# A nanobody against the helical face of a RelE/ParE toxin

The target is a RelE/ParE family toxin from a type II toxin-antitoxin system of Rhizobiaceae. The site is a mostly helical surface, with aromatic and aliphatic side chains bordered by charged ones.

Target sequence: MAYRLRPSAEGDIYSIMSYIGQKNPRAALAWQDEIFRTFDLLADLPGIGIERTIGRGKLLFFPKDGYLIFFRRSGRHIEILRVLHGARDWGRLFR

The binder is a 123-residue nanobody, numbered sequentially along the chain instead of by an antibody scheme.

Starting sequence: QLQLQESGPGLVKPSETLSLTCTVSGGPVLITRHYSGWIRQPPGKGLEWIGHIVFIGFTQYNPSLENRVTISVDTSKNQFSLKLSSVTAADTAVYYCARSRLSFLGEIIVEYRGQGTLVTVSS

Here is the predicted structure of the unmutated complex.
Amino acid sequence: MAYRLRPSAEGDIYSIMSYIGQKNPRAALAWQDEIFRTFDLLADLPGIGIERTIGRGKLLFFPKDGYLIFFRRSGRHIEILRVLHGARDWGRLFR
Amino acid sequence: QLQLQESGPGLVKPSETLSLTCTVSGGPVLITRHYSGWIRQPPGKGLEWIGHIVFIGFTQYNPSLENRVTISVDTSKNQFSLKLSSVTAADTAVYYCARSRLSFLGEIIVEYRGQGTLVTVSS
């Protein structure tokens, strides 16, 4: 099973790498390597993720190392929608 | 089976821009958890990391070079490139393109490297 990144998720990852990399360039690489490994895991394990109704639709999310991965299943693929810092965005996402 | 090949001019005049291309065969130029980058070896000296680009386009550069270096990718040609501006004789080196990853202990490992191309900065 494969995954796709939305441009918004790519931008999120880019921003997080920039934030981490200001203090530790090697840690930014390690972080993004682990997030991509997590995407492979989510694509391979169909029962993984917590479902919530947000706005007009249903989203899945998965906590990873202080971040939340928001995704949706689309046929035989998953679509990675956002990668957000857990503490910053919880209230807005679950109004 | 993955192969990397450097190409570009072997002679560059001082103050001009050094420009090299790496053509990747046997696999995609960008994959997750691997980095496409450049290293160089000046005559009689050790290897110096120049920089790399990761799957999503994020770049990291050697701080000593970052004001003069740009790494970019052309996925349609399966190539990535190096531009190093305002060169001097100190930039004379053998340049290698490389594919690398992190080890379990967090060290950068060069998995694949091109044969290298000598670039001389001279009048």
């Amino acid at each position: 099973m494969a995954y796709r990144l939305r441009p918004s998720a790519e931008g999120d990852i880019y921003s997080i790498m920039s934030y981490i990399g200001q203090k530790n360039p090697r840690a930014a690489l390690a972080w993004q390597d682990e997030i991509f490994r997590t995407f492979d895991l989510l694509a391979d394990l169909p029962g993984i993720g917590i479902e919530r109704t947000i706005g007009r639709g249903k989203l899945l999310f998965f906590p990873k190392d202080g971040y939340l991965i928001f995704f949706r299943r689309s046929g035989r693929h998953i679509e990675i929608l956002r990668v957000l810092h857990g503490a910053r965005d919880w209230g807005r996402l679950f109004r | 089976q993955l192969q990397l090949q450097e190409s570009g001019p072997g002679l560059v005049k001082p103050s001009e821009t050094l420009s090299l291309t790496c053509t990747v065969s046997g696999g995609p130029v960008l994959i997750t958890r691997h980095y496409s980058g450049w290293i160089r070896q000046p005559p009689g000296k050790g290897l110096e990391w120049i920089g790399h680009i990761v799957f999503i386009g994020f770049t990291q550069y050697n701080p000593s070079l970052e004001n003069r270096v740009t790494i970019s990718v052309d996925t349609s040609k399966n190539q990535f490139s190096l531009k190093l501006s305002s060169v001097t004789a100190a930039d004379t080196a053998v340049y290698y393109c490389a594919r690398s990853r992190l080890s379990f202990l967090g060290e950068i490992i060069v998995e694949y490297r091109g044969q290298g191309t000598l670039v001389t900065v001279s009048s």

All structures and outcomes here are computed predictions about the binding interface, and none is measured.

At the start, the binder's CDR1 meets target L29, D33, F36 and D40. CDR2 covers a hydrophobic patch that includes target I13, Y14, M17 and L29, while CDR3 lies against target R26, L29 and A30. Each step makes one or two swaps in the binder and is compared with the template, meaning the best design so far.

## The three loops around target L29 and F36

Step 1 combines H52I and I56V in CDR2, and if tested, the pair is expected to come out ahead of the starting design. Isoleucine 52 rests on target L29 as histidine did. The smaller V56 keeps target I13 and Y14 but trades F36 for E10, and binder Q60 now leans on target P25. The loop may sit more comfortably, though neither swap can be credited alone. Both enter the template.

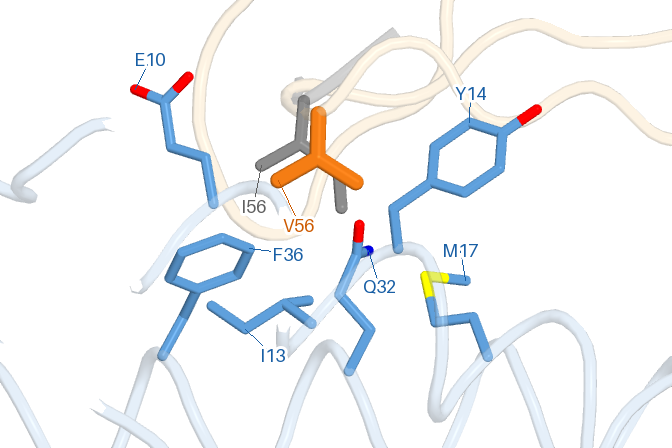
I56V is shown with the old side chain in gray, the new one in orange and target residues, including E10, I13, Y14 and F36, in blue. Dashes in these pictures mark polar contacts in a single prediction; only those that persist from model to model count as bonds in the text.

In step 2, the binder bearing T32R and L102Y is predicted to underperform the template badly. In the template, T32 of CDR1 touches target F36, and L102 of CDR3 touches target L29 and A30. The variant cannot be placed reliably on the target, so there are no new contacts to explain the drop. The template stays.

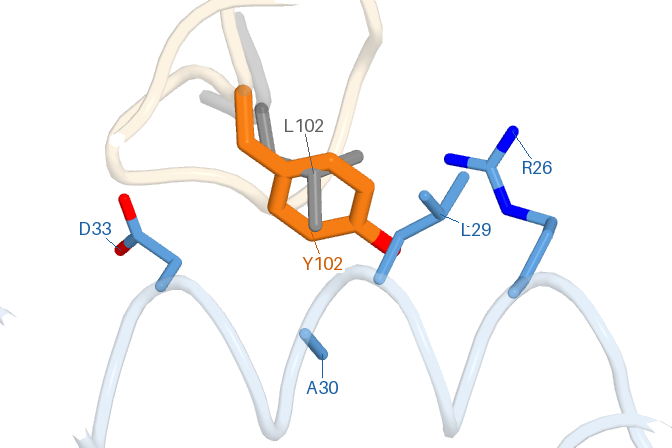
L102Y is shown beside target R26, L29, A30 and D33.

Step 3 is H34R in CDR1, and its computed affinity comes out ahead of the template's. Neither histidine nor arginine keeps a steady hold on the target, so the contacts do not explain the gain. An effect on loop shape or overall charge is possible. R34 is carried forward.

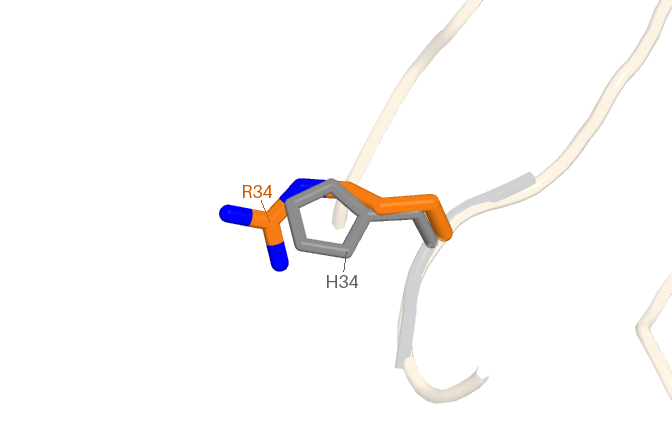
H34R is shown with no target residue close enough to be drawn.

Step 4 pairs Y35W with F58N, and the thing to know is that it greatly weakens the modelled interaction. Tryptophan lacks the tyrosine hydroxyl, and position 35 in CDR1 loses its hydrogen bond and packing with target D33. In CDR2, N58 keeps target Y14 and M17 and hydrogen bonds to S18 and the Y14 backbone. Binder R33 gains a salt bridge to target D33, but binder Q60 and L102 both leave target L29. The new polar bonds apparently cannot repay these losses, and neither swap is kept.

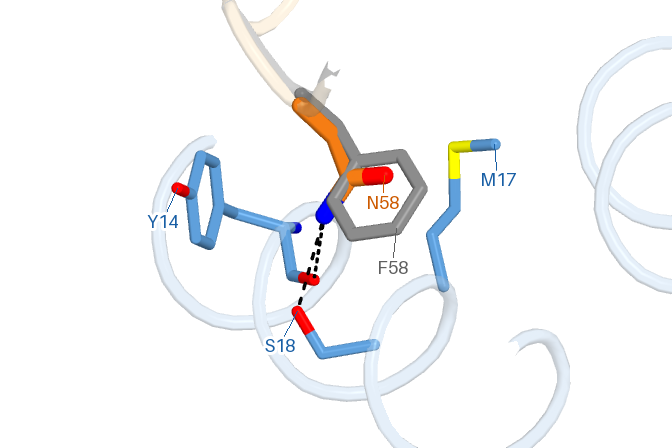
F58N is shown against target Y14, M17 and S18.

With V54S and Q60D, both in CDR2, step 5 has an estimated affinity lower than the template's. S54 replaces valine's packing on target M17 and Q32 with a hydrogen bond to Q32. D60 loses the hydrogen bond to the backbone of target P25 and forms a salt bridge with R26. Neighbors shift too: binder F58 trades target S18 for P25 and A28. Polar groups must shed water to pair up, which may cost more than they return here. The template stays.

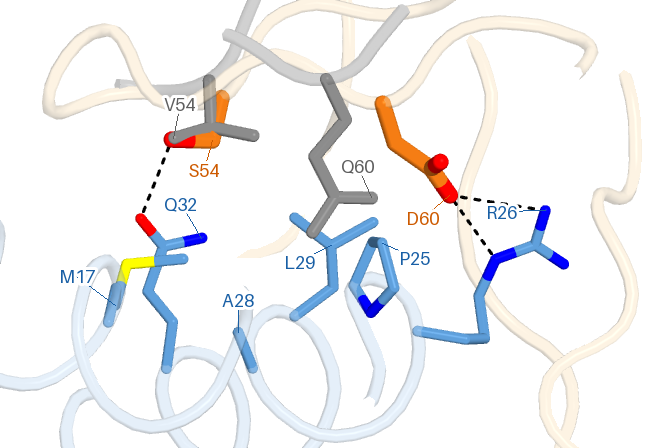
Q60D and V54S are shown among target M17, P25, R26, L29 and Q32.

## The edges at target F36 and R26

Following T32R and F104D in step 6, the target is predicted to be bound about as well as by the template. R32 keeps target F36 and extends to Y3 on a strand, while position 104 in CDR3 has no lasting contact before or after. The swaps are not adopted. Since arginine can be accommodated at 32, L102Y becomes the likelier source of trouble in step 2.

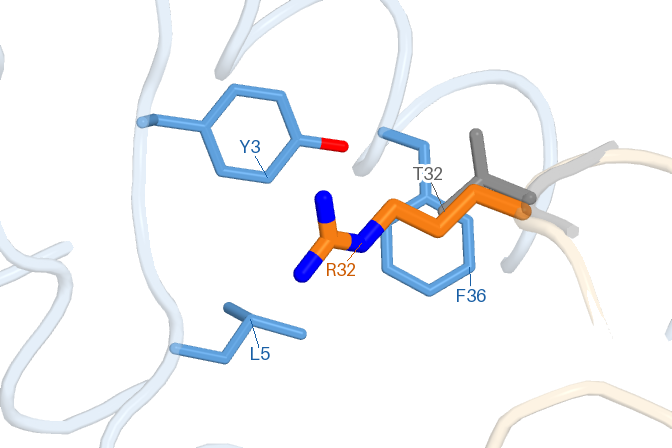
T32R is shown near target Y3, L5 and F36.

If step 7, T32M with I108V, is tested, it is expected to fall far behind the template. The template's T32 contacts target F36, and its I108, in CDR3, lies against target R26. No dependable complex emerges for the variant, so the loss cannot be assigned to either edge. Both swaps are dropped.

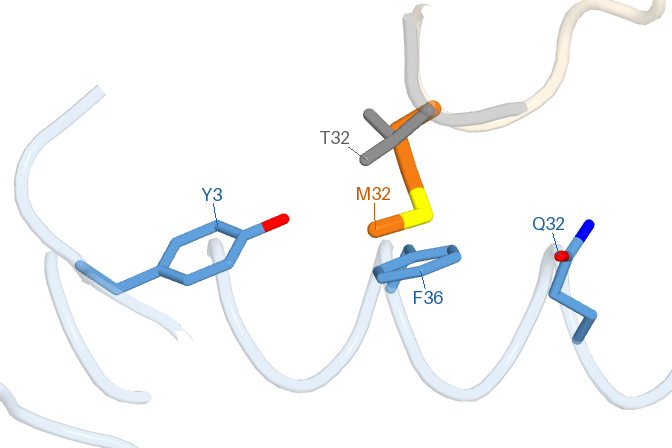
T32M, laid onto the template's pose, is shown with target Y3, Q32 and F36.

## CDR2 and the patch around target Y14 and M17

In step 8, the binder bearing F58I alone does far worse than the template in the prediction. Isoleucine still reaches target Y14 and M17 but misses S18. Binder Y35 also loses its packing on target D33, and binder V56 leaves target E10. Hydrophobicity alone seems insufficient at 58, where a flat ring probably covers the helix better than a short, branched chain. F58 stays.

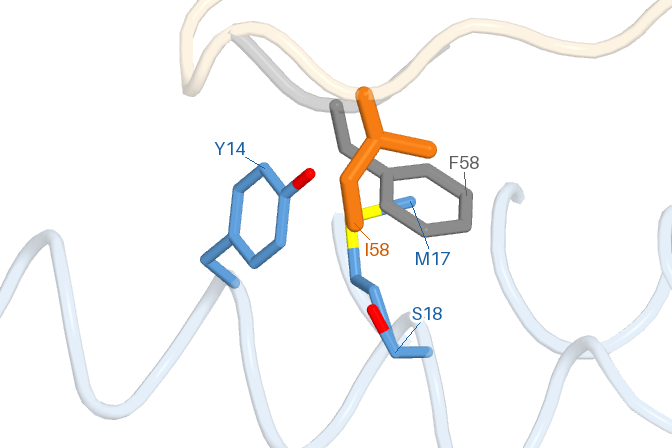
F58I is shown against target Y14, M17 and S18.

Step 9 brings I52H and F58W, and its modelled affinity comes out above the template's. Position 52 returns to histidine, still on target L29. W58 holds target Y14, M17 and S18 and spreads to P25, A28 and L29, while binder Q60 gives up target L29 and its hydrogen bond to the P25 backbone. The broader ring is a plausible reason for the gain, although the swaps are not tested separately. Both join the template.

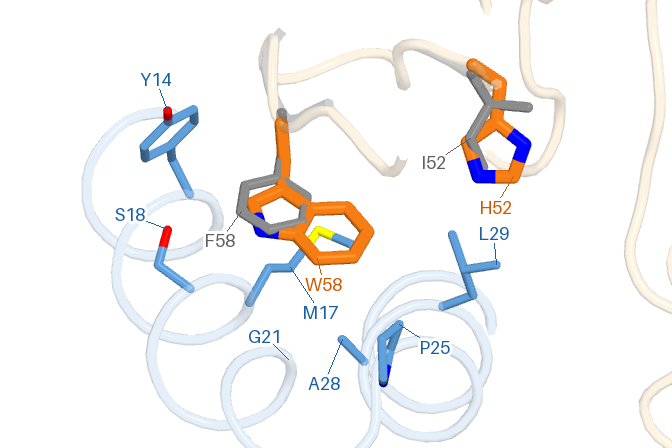
F58W and I52H are shown with target Y14, M17, S18, G21, P25, A28 and L29.

## The rim at target P25, R26 and D33

The thing to know about step 10, L102Y with G106D in CDR3, is that it sharply weakens the predicted interaction. Y102 keeps target R26 and L29 but loses A30. D106 makes a salt bridge to target R26 in place of glycine's backbone hydrogen bond, and binder I108 comes off that arginine. Binder R33 stops packing on target R37, with their positive charges left close together. As in step 5, a new salt bridge to R26 does not ensure a gain. The template stays.

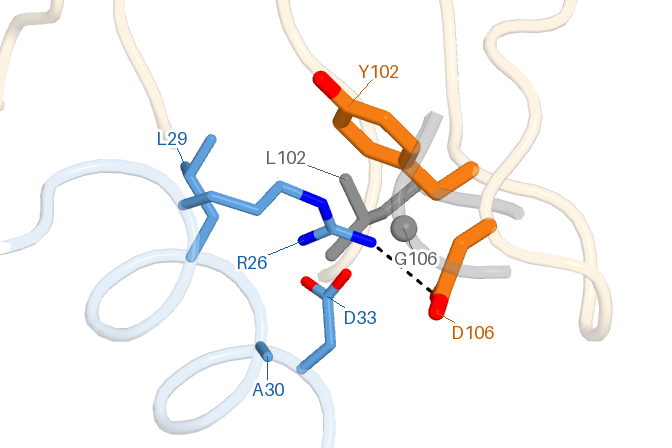
L102Y and G106D are shown beside target R26, L29, A30 and D33.

Step 11 makes R33Y and G106W, and the variant's affinity is estimated to be far below the template's. The template's R33 lies along target D33, F36 and R37, and its G106 backbone bonds to target R26. The new rings may be hard to fit, but the variant's placement is too uncertain to tell. Neither is kept.

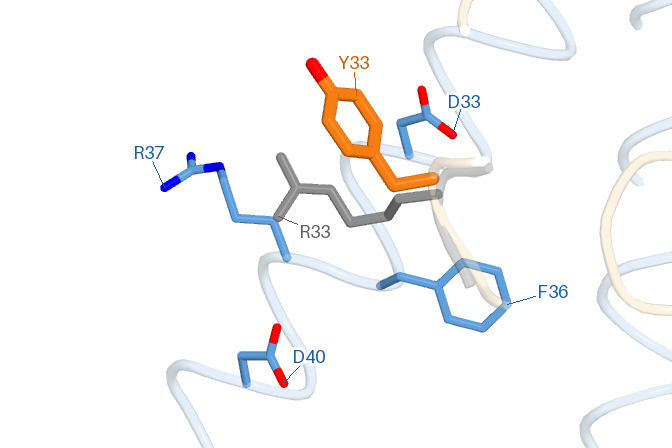
R33Y, laid onto the template's pose, is shown with target D33, F36, R37 and D40.

After T32I and Q60L in step 12, the target is expected to be bound much less well than by the template. Both swaps make a polar side chain hydrophobic, one beside target F36 and the other beside target P25. The prediction settles on no trustworthy arrangement, leaving the cause open and the template unchanged.

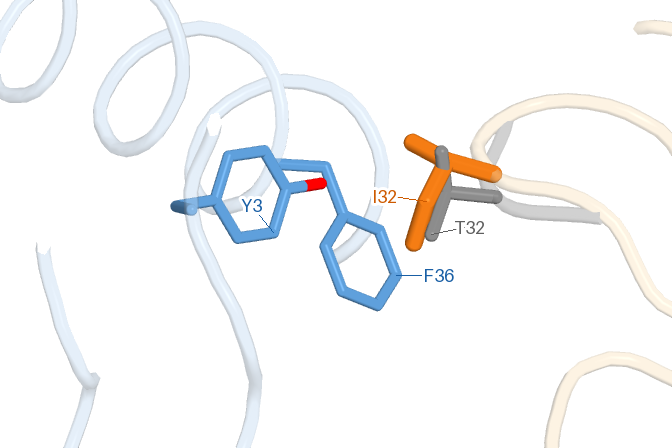
T32I, laid onto the template's pose, is shown with target Y3 and F36.

Put to the test, step 13, Q60Y with G106Y, is predicted to finish behind the template. Y60 touches target P25 as glutamine does, and Y106 preserves the backbone bond to target R26 while adding A30. Binder R33, however, comes near the like charge of target R37, which may offset the extra packing. The pair is set aside.

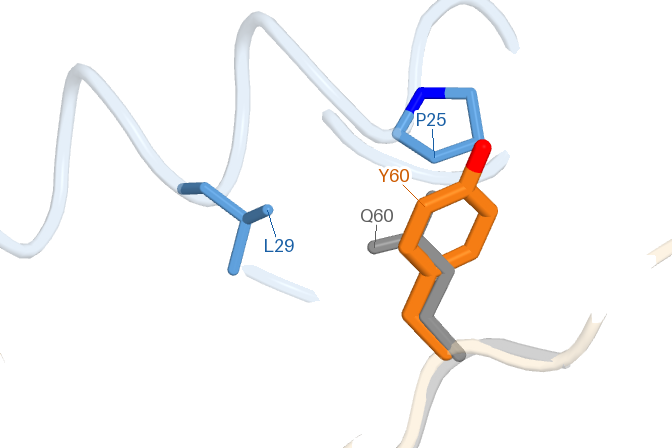
Q60Y is shown next to target P25 and L29.

## Across the hydrophobic patch and its borders

In step 14, the binder bearing R33K and W58M is computed to fall well short of the template. Lysine keeps the charge at 33 but lacks the flat end group of the arginine that lies by target D33, F36 and R37. Methionine removes the ring spanning target Y14 to L29. Either could matter, and no reliable structure is available to separate them. The template stays.

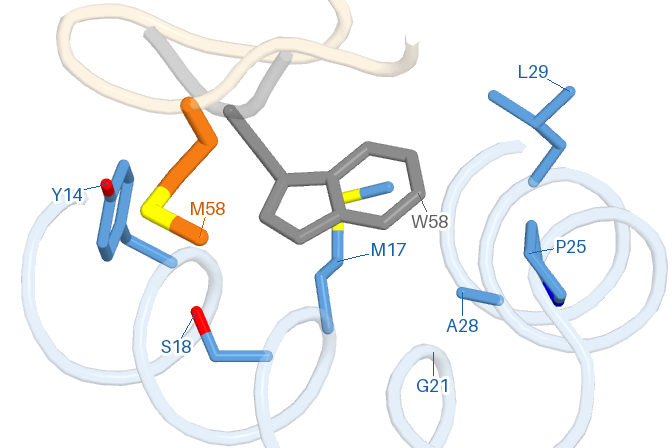
W58M, laid onto the template's pose, is shown with target Y14, M17, S18, P25, A28 and L29.

Step 15 joins T32H to V54S, and its predicted affinity comes out far behind the template's. The template's T32 meets target F36, and its V54 meets target M17 and Q32. The variant's own contacts are uncertain, and it is not kept. Serine 54 also features in step 5, which suggests, without isolating it, that valine's nonpolar surface is useful.

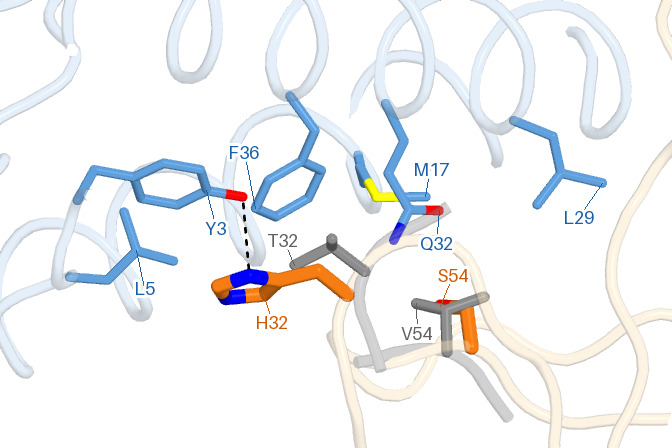
T32H and V54S are shown among target Y3, M17, Q32 and F36.

What matters about step 16, T32Q with G106Y, is that it leaves the modelled binding strength about where it is. Q32 keeps target F36 and adds Y3, while Y106 retains the backbone bond to target R26 and adds A30. Extra contact at these edges brings no clear benefit, so the template stays. The result also points to Q60Y as the likelier burden in step 13.

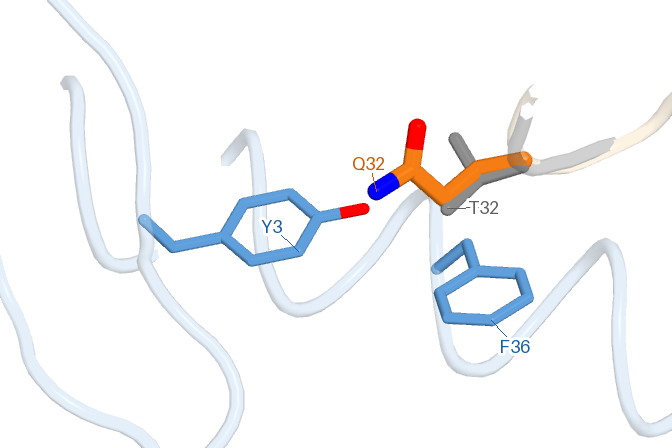
T32Q is shown near target Y3 and F36.

For W58M with G106T, step 17, the estimated affinity is lower than the template's. T106 maintains the backbone bond to target R26. M58 holds target Y14, M17 and S18 but lets go of P25, A28 and L29, and binder Q60 recovers its contact with target L29 and its bond to the P25 backbone. That recovery probably cannot replace the tryptophan's coverage. Neither swap is kept.

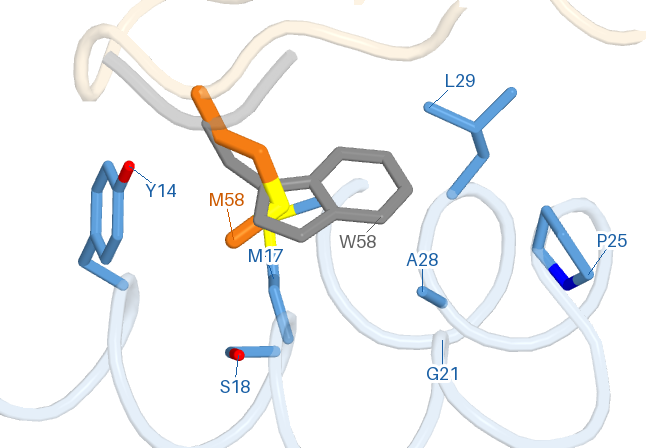
W58M is shown with target Y14, M17, S18, P25, A28 and L29.

Following T32L and G106W in step 18, the target is predicted to be bound far more weakly than by the template. The original residues contact target F36 and R26, respectively, but the variant has no convincing placement and is dropped. It shares W106 with step 11 and a hydrophobic residue at 32 with steps 7 and 12, so either swap could be responsible.

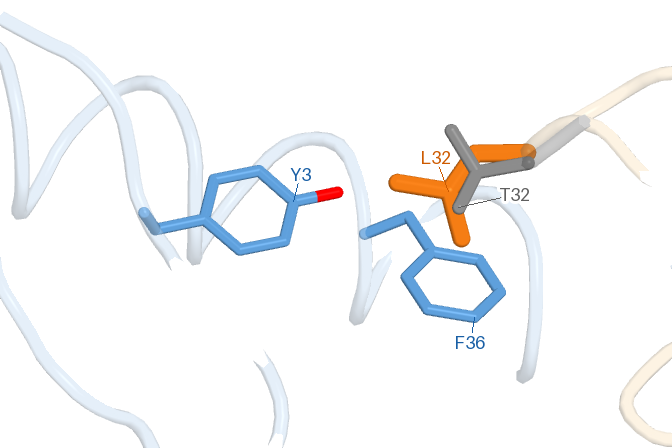
T32L, laid onto the template's pose, is shown with target Y3 and F36.

## The whole interface

The best design in the series is the template from step 9, which differs from the start by H34R, I56V and F58W. It is predicted to bind far better than the start, and its interface is modelled with confidence.

Final sequence: QLQLQESGPGLVKPSETLSLTCTVSGGPVLITRRYSGWIRQPPGKGLEWIGHIVFVGWTQYNPSLENRVTISVDTSKNQFSLKLSSVTAADTAVYYCARSRLSFLGEIIVEYRGQGTLVTVSS

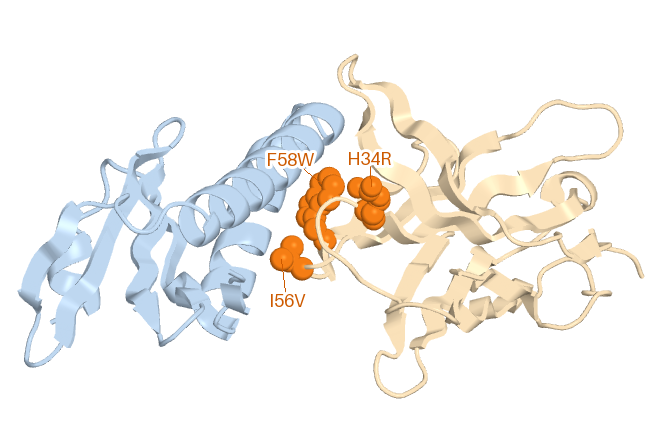
The final complex is shown with the target in pale blue, the binder in pale orange and the side chains that differ from the start as orange spheres.

The predictions favor broad nonpolar coverage of the target's helices. In CDR2, that means a large aromatic at 58, with tryptophan reaching from target Y14 to L29, compact valines at 54 and 56, and F55 against target L5 and F36. In CDR1, the favored design has Y35 hydrogen bonding to target D33, R33 lying along target D33, F36 and R37, and an arginine at 34 whose benefit the contacts leave unexplained. In CDR3, L102 covers target R26, L29 and A30, while I108 and the backbone at 106 hold target R26.

Long polar side chains at binder position 32 and tyrosine at 106 appear tolerated, without a predicted gain. The clearest thing to avoid is losing the ring at 58. On the weaker evidence of paired swaps, the predictions also disfavor hydrophobic residues at 32, replacing R33 or Y35, serine at 54, tyrosine at 102, tryptophan at 106, and giving up existing packing for new hydrogen bonds or salt bridges.